Q: The target is a bacterial ankyrin repeat domain-containing protein: MNRTLVEDFVIYAHSDLDMTKKLLEREPMLINAMMDWGGGDWETALGGASHMGRKDIVGFLLEKGARIDIFCATMMGQLEAVRSFLTLQPKLIDSRGPHGFNLHFHAQLAGNEADRMVEYLQSIKRIELRPNPFAKPPSS

The starting binder is a nanobody, numbered sequentially: EVQLVESGGGLVQPGRSLTLSCAASGFTISIAATGWYRQAPGKQRELVAAIYSTLTYYADSVKGRFTISRDNAKNSIYLQMNSLRPEDTALYYCAAEDVITKRTYWGQGTQVTVSS

A: Every structure and binding outcome here is computed, not measured.

Q: What do the binder replacements I51L, E97R and I100R do to the strength of the complex?

A: Nothing notable is predicted, so the parent sequence stands. In CDR3, either side chain at 97 rests against target F134, and either at 100 against target W37 and H99. Binder position 51 hardly reaches the target.

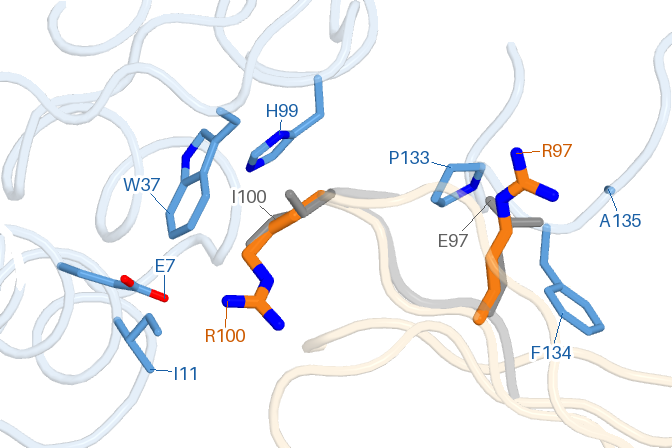
I100R and E97R near target W37, H99 and F134, with old side chains gray, new ones orange and target residues blue. Only one of the repeated predictions is pictured each time, with dashes for its possible hydrogen bonds; some don't hold up in repeat predictions, and the text doesn't count them.

Q: If we swap in S30Y and T56V, does the binder hold on any differently?

A: Not in the prediction, and neither is kept. Binder position 30 trades a hydrogen bond to target S15 for one to target R54 while still touching S15, perhaps an even exchange. Position 56 makes no lasting contact either way.

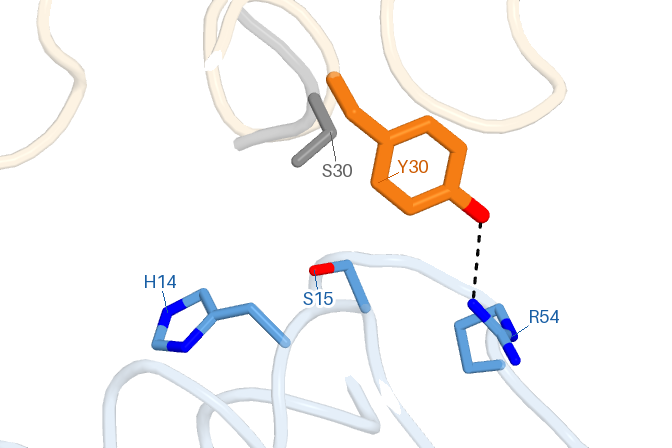
S30Y beside target H14, S15 and R54.

Q: Compared with the parent sequence, do S53L and K102Q improve binding?

A: No, predicted binding declines sharply. Binder S53 and K102 hydrogen-bond to the target backbone at M52 and H99, respectively. The mutant cannot be placed reliably, so its contacts are unknown; leucine may be too bulky beside M52, but either replacement could be responsible.

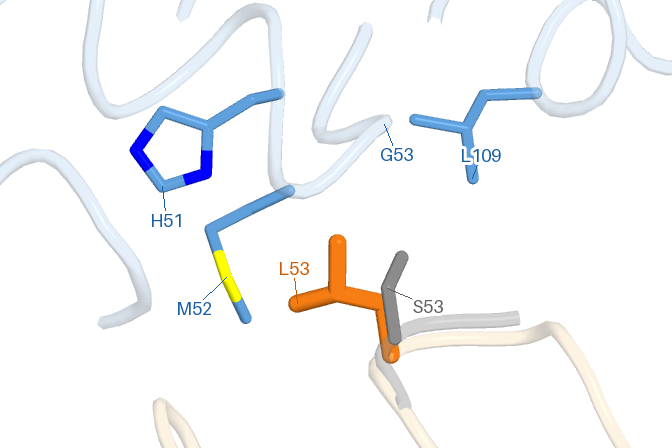
S53L laid onto the parent's pose, near target H51, M52 and G53.

Q: How does A33Y change affinity?

A: It probably leaves modelled affinity unchanged, so alanine stays. Both side chains meet target P133 and F134. The binder gains framework contacts with target P137 but loses CDR2 contacts with target N132 and P133, which may cancel out.

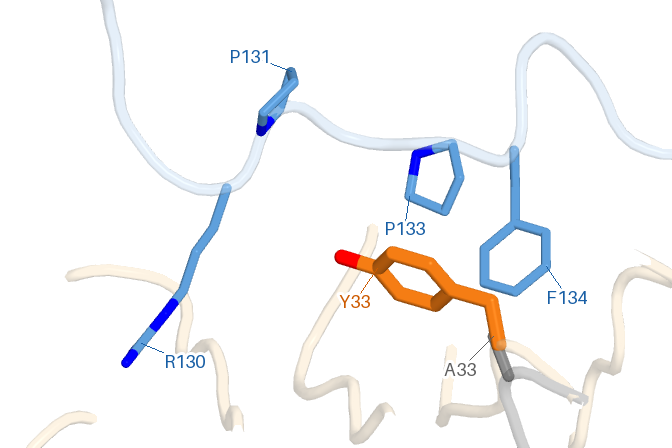
A33Y beside target P133 and F134.

Q: What do Y52W and Y57F do to the complex?

A: They are predicted to weaken it, leaving no trustworthy pose. Binder Y52 hydrogen-bonds to target H51 amid M52, F101, F105 and P133, while binder Y57 lies against target P131 and N132. Tryptophan may overfill the space at 52, though this pair cannot establish that.

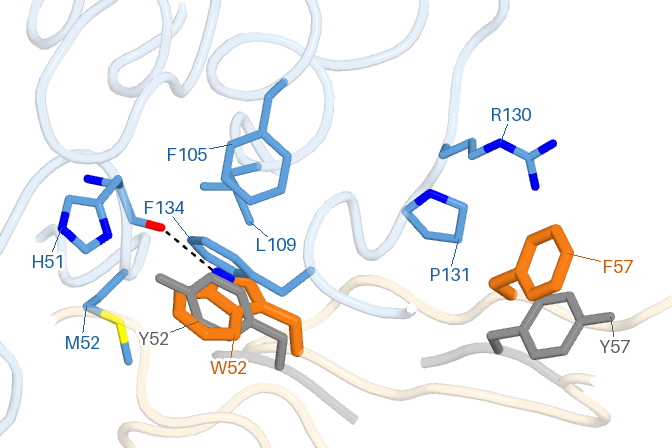
Y52W and Y57F near target H51, M52, F105 and P131.

Q: With T28N, does the binder hold on differently?

A: Yes, it is predicted to hold on better, and N28 joins the parent sequence. At this CDR1 position threonine has no stable contact and asparagine only grazes target S15, so the contacts do not explain the gain.

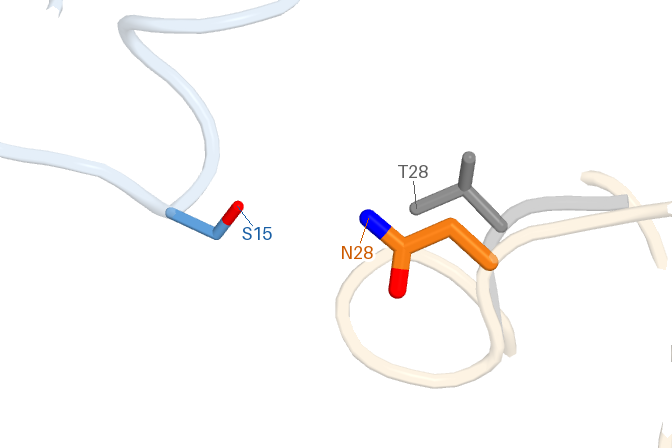
T28N beside target S15.

Q: Does the mutant with T54F and I100Y improve on that parent?

A: No, computed binding declines. Binder position 54 goes from brushing target L109 to resting on it and G53. Binder Y100 keeps the contacts with target W37 and H99 and adds a hydrogen bond to H14. Binder Y57 shifts from target P131 to P133, but the contacts offer no clear cause.

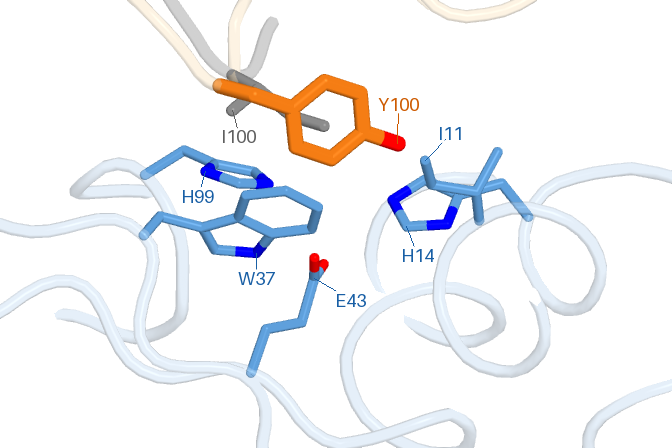
I100Y among target H14, W37 and H99.

Q: How do N28P and L55P change affinity?

A: They are expected to lower it greatly, and no reliable pose emerges. Binder N28 is peripheral, whereas L55 nestles against target F105, Q108 and L109. Proline at 55 plausibly removes that packing, although either proline could distort its loop.

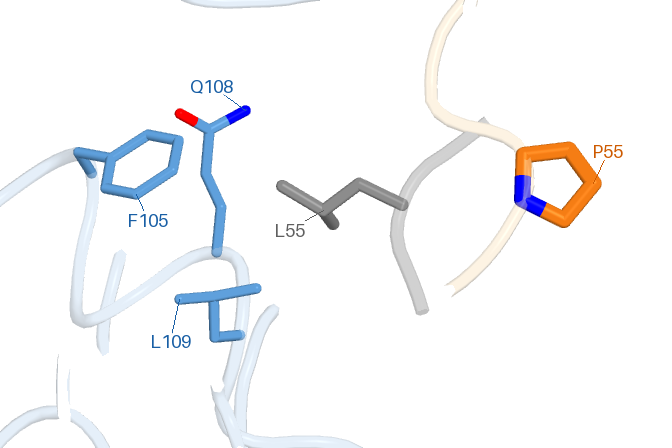
L55P laid onto the parent's pose, beside target F105, Q108 and L109.

Q: What do S30A, Y57F and E97R do to the strength of the complex?

A: They strengthen it in the prediction, and all are carried forward. Binder position 30 still only skims the target. Binder F57, lacking tyrosine's hydroxyl, touches target R130 and P133 as well as P131, and the backbone of binder T56 now hydrogen-bonds to R130. Binder R97 stays against target F134 and adds hydrogen bonds to the backbone of F134 and A135. This mutant alone cannot divide the credit.

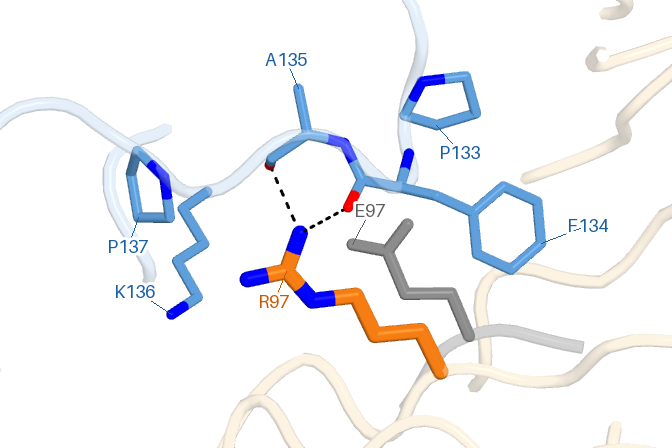
E97R beside target F134 and A135.

Q: If we swap in L55I, V99I and T104S, does the hold change?

A: Yes, the modelled hold loosens. Binder I55 keeps leucine's partners, I99 adds target F101 to H99, and S104 loses a faint touch on target F134. Isoleucine's branching near the backbone might fit less well at 55, but the contacts do not settle it.

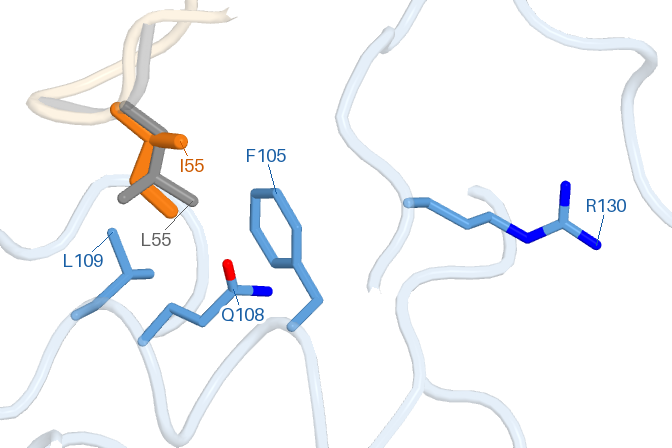
L55I near target F105, Q108 and L109.

Q: Does R97E alone improve on the parent sequence?

A: No, predicted binding declines, which isolates a benefit from arginine here. Glutamate still meets target F134 and bonds to the nearby backbone, but binder T56 and F57 lose target R130, and F57 also loses P133. Arginine may help seat CDR2 when F57 is present, which would fit the lack of gain in the earlier mutant carrying R97 with Y57.

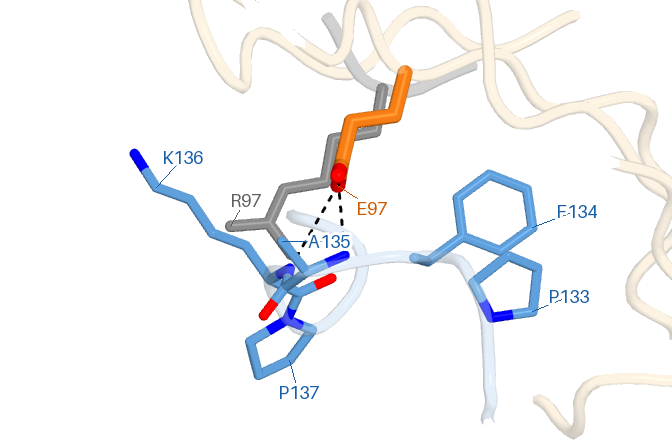
R97E beside target F134, A135 and K136.

Q: How do Y52L and S53A change affinity?

A: They raise predicted affinity greatly, and both enter the parent sequence. The hydrogen bonds to target H51 and M52 disappear, yet binder L52 still meets target F101 and F105, and A53 still meets target M52. Binder L55 gains target R130, and binder V99 gains F101. Compact nonpolar side chains may settle better into this hydrophobic patch, though their separate shares are unknown.

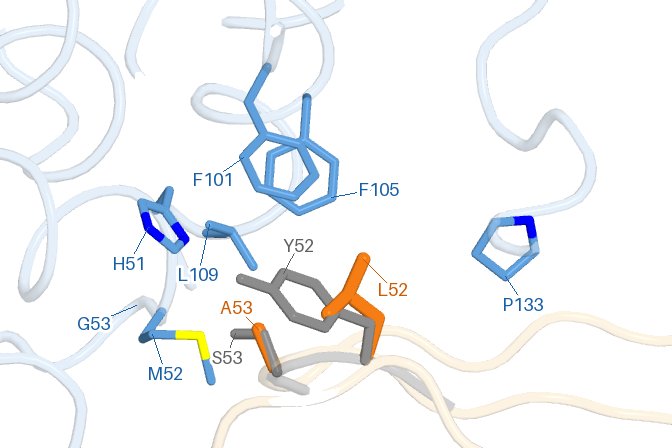
Y52L and S53A among target H51, M52, F101 and F105.

Q: What do L52Y, F57Y and R97E do to the complex?

A: They greatly weaken it in the prediction. Binder Y52 regains its bond to target H51, and E97 bonds to the target backbone at A135. However, binder Y57 moves to target P131 and N132, and positions 55 to 57 all lose target R130. The added hydrogen bonds apparently cannot make up for the altered fit.

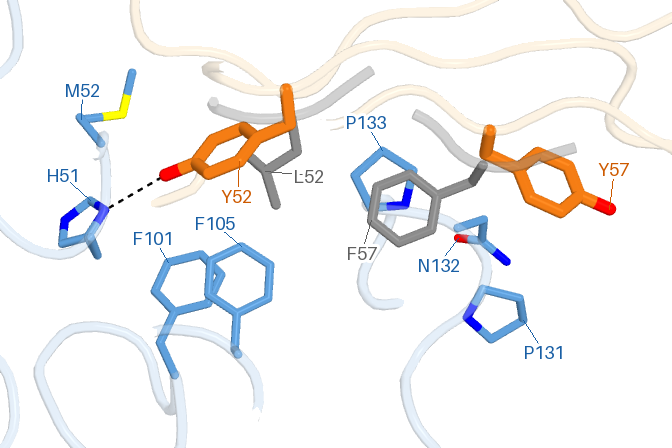
L52Y and F57Y near target H51, F105, P131 and N132.

Q: With T56Y and V99L, does the binder hold on differently?

A: Not really; the computed hold is about the same, and neither is kept. Binder position 56 bonds to target R130 through its backbone, which tyrosine preserves. Binder L99 covers target H99 and F101 as valine does and adds a backbone bond to H99, while binder I100 and K102 lose that histidine.

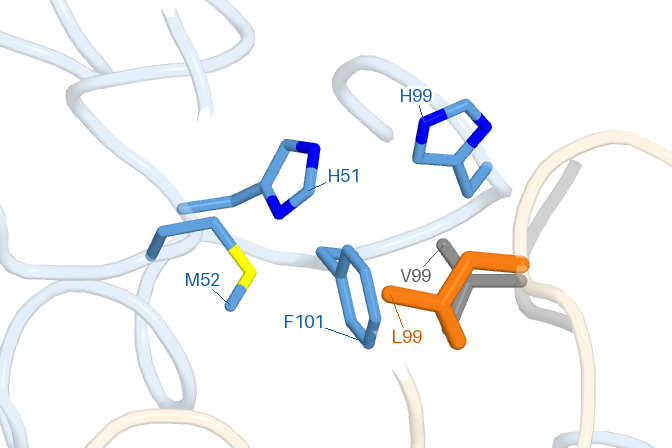
V99L beside target H99 and F101.

Q: Compared with the parent sequence, do T56I and F57Y improve binding?

A: No, modelled binding declines. Binder position 56 loses its bond to target R130, and position 57 loses target R130 and P133. The added hydroxyl may suit this spot poorly, consistent with Y57 missing R130 elsewhere, but isoleucine could also contribute.

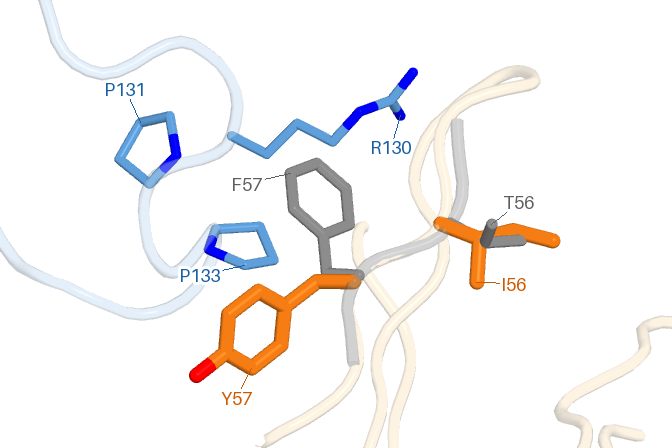
F57Y and T56I beside target R130, P131 and P133.

Q: How do A33L and T34M change affinity?

A: They are expected to lower it sharply. Binder L33 presses on target P133 and F134, which alanine only brushes, while position 34 stays marginal. Binder Y37 loses its bond to target N132, and L55 loses target R130. Bulk alone is a doubtful explanation, since an earlier parent tolerates A33Y; methionine might instead disturb the nanobody's own packing.

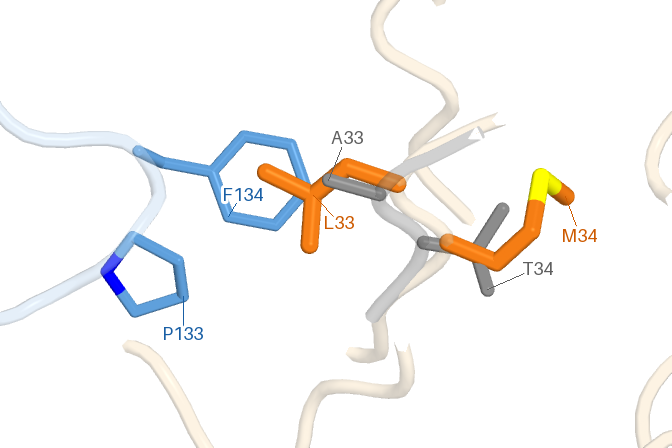
A33L and T34M beside target P133 and F134.

Q: Which design comes out best overall?

A: The one carrying T28N, S30A, Y52L, S53A, Y57F and E97R, predicted to bind far better than the start, with a confidently modelled interface: EVQLVESGGGLVQPGRSLTLSCAASGFNIAIAATGWYRQAPGKQRELVAAILATLTFYADSVKGRFTISRDNAKNSIYLQMNSLRPEDTALYYCAARDVITKRTYWGQGTQVTVSS

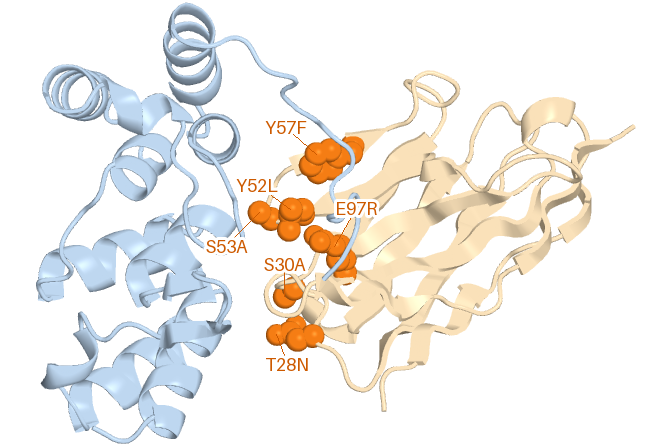
The final complex, with the target pale blue, the binder pale orange and side chains that differ from the start as orange spheres.

Q: What does this target want from a binder?

A: The predictions favor a largely nonpolar CDR2: leucine at 52 against target F101 and F105, alanine at 53 against target M52, and leucine at 55 against target F105, Q108, L109 and R130. They also favor phenylalanine at 57 against target R130 and P133, with the backbone at 56 bonding to R130.

Binder Y37, L47, A50, A95 and R97 surround target F134, with arginine preferred to glutamate at 97 when F57 is present. Hydrophobic binder V99 and I100 cover target W37, H99 and F101, though both positions tolerate some change. Asparagine at 28 helps for reasons the contacts leave unclear.

The predictions disfavor mutants with tryptophan at 52, leucine at 53, proline or isoleucine at 55, a return to tyrosine at 57, or A33L with T34M, although each comes from combined replacements. Overall, they appear to reward nonpolar fit more than additional hydrogen bonds.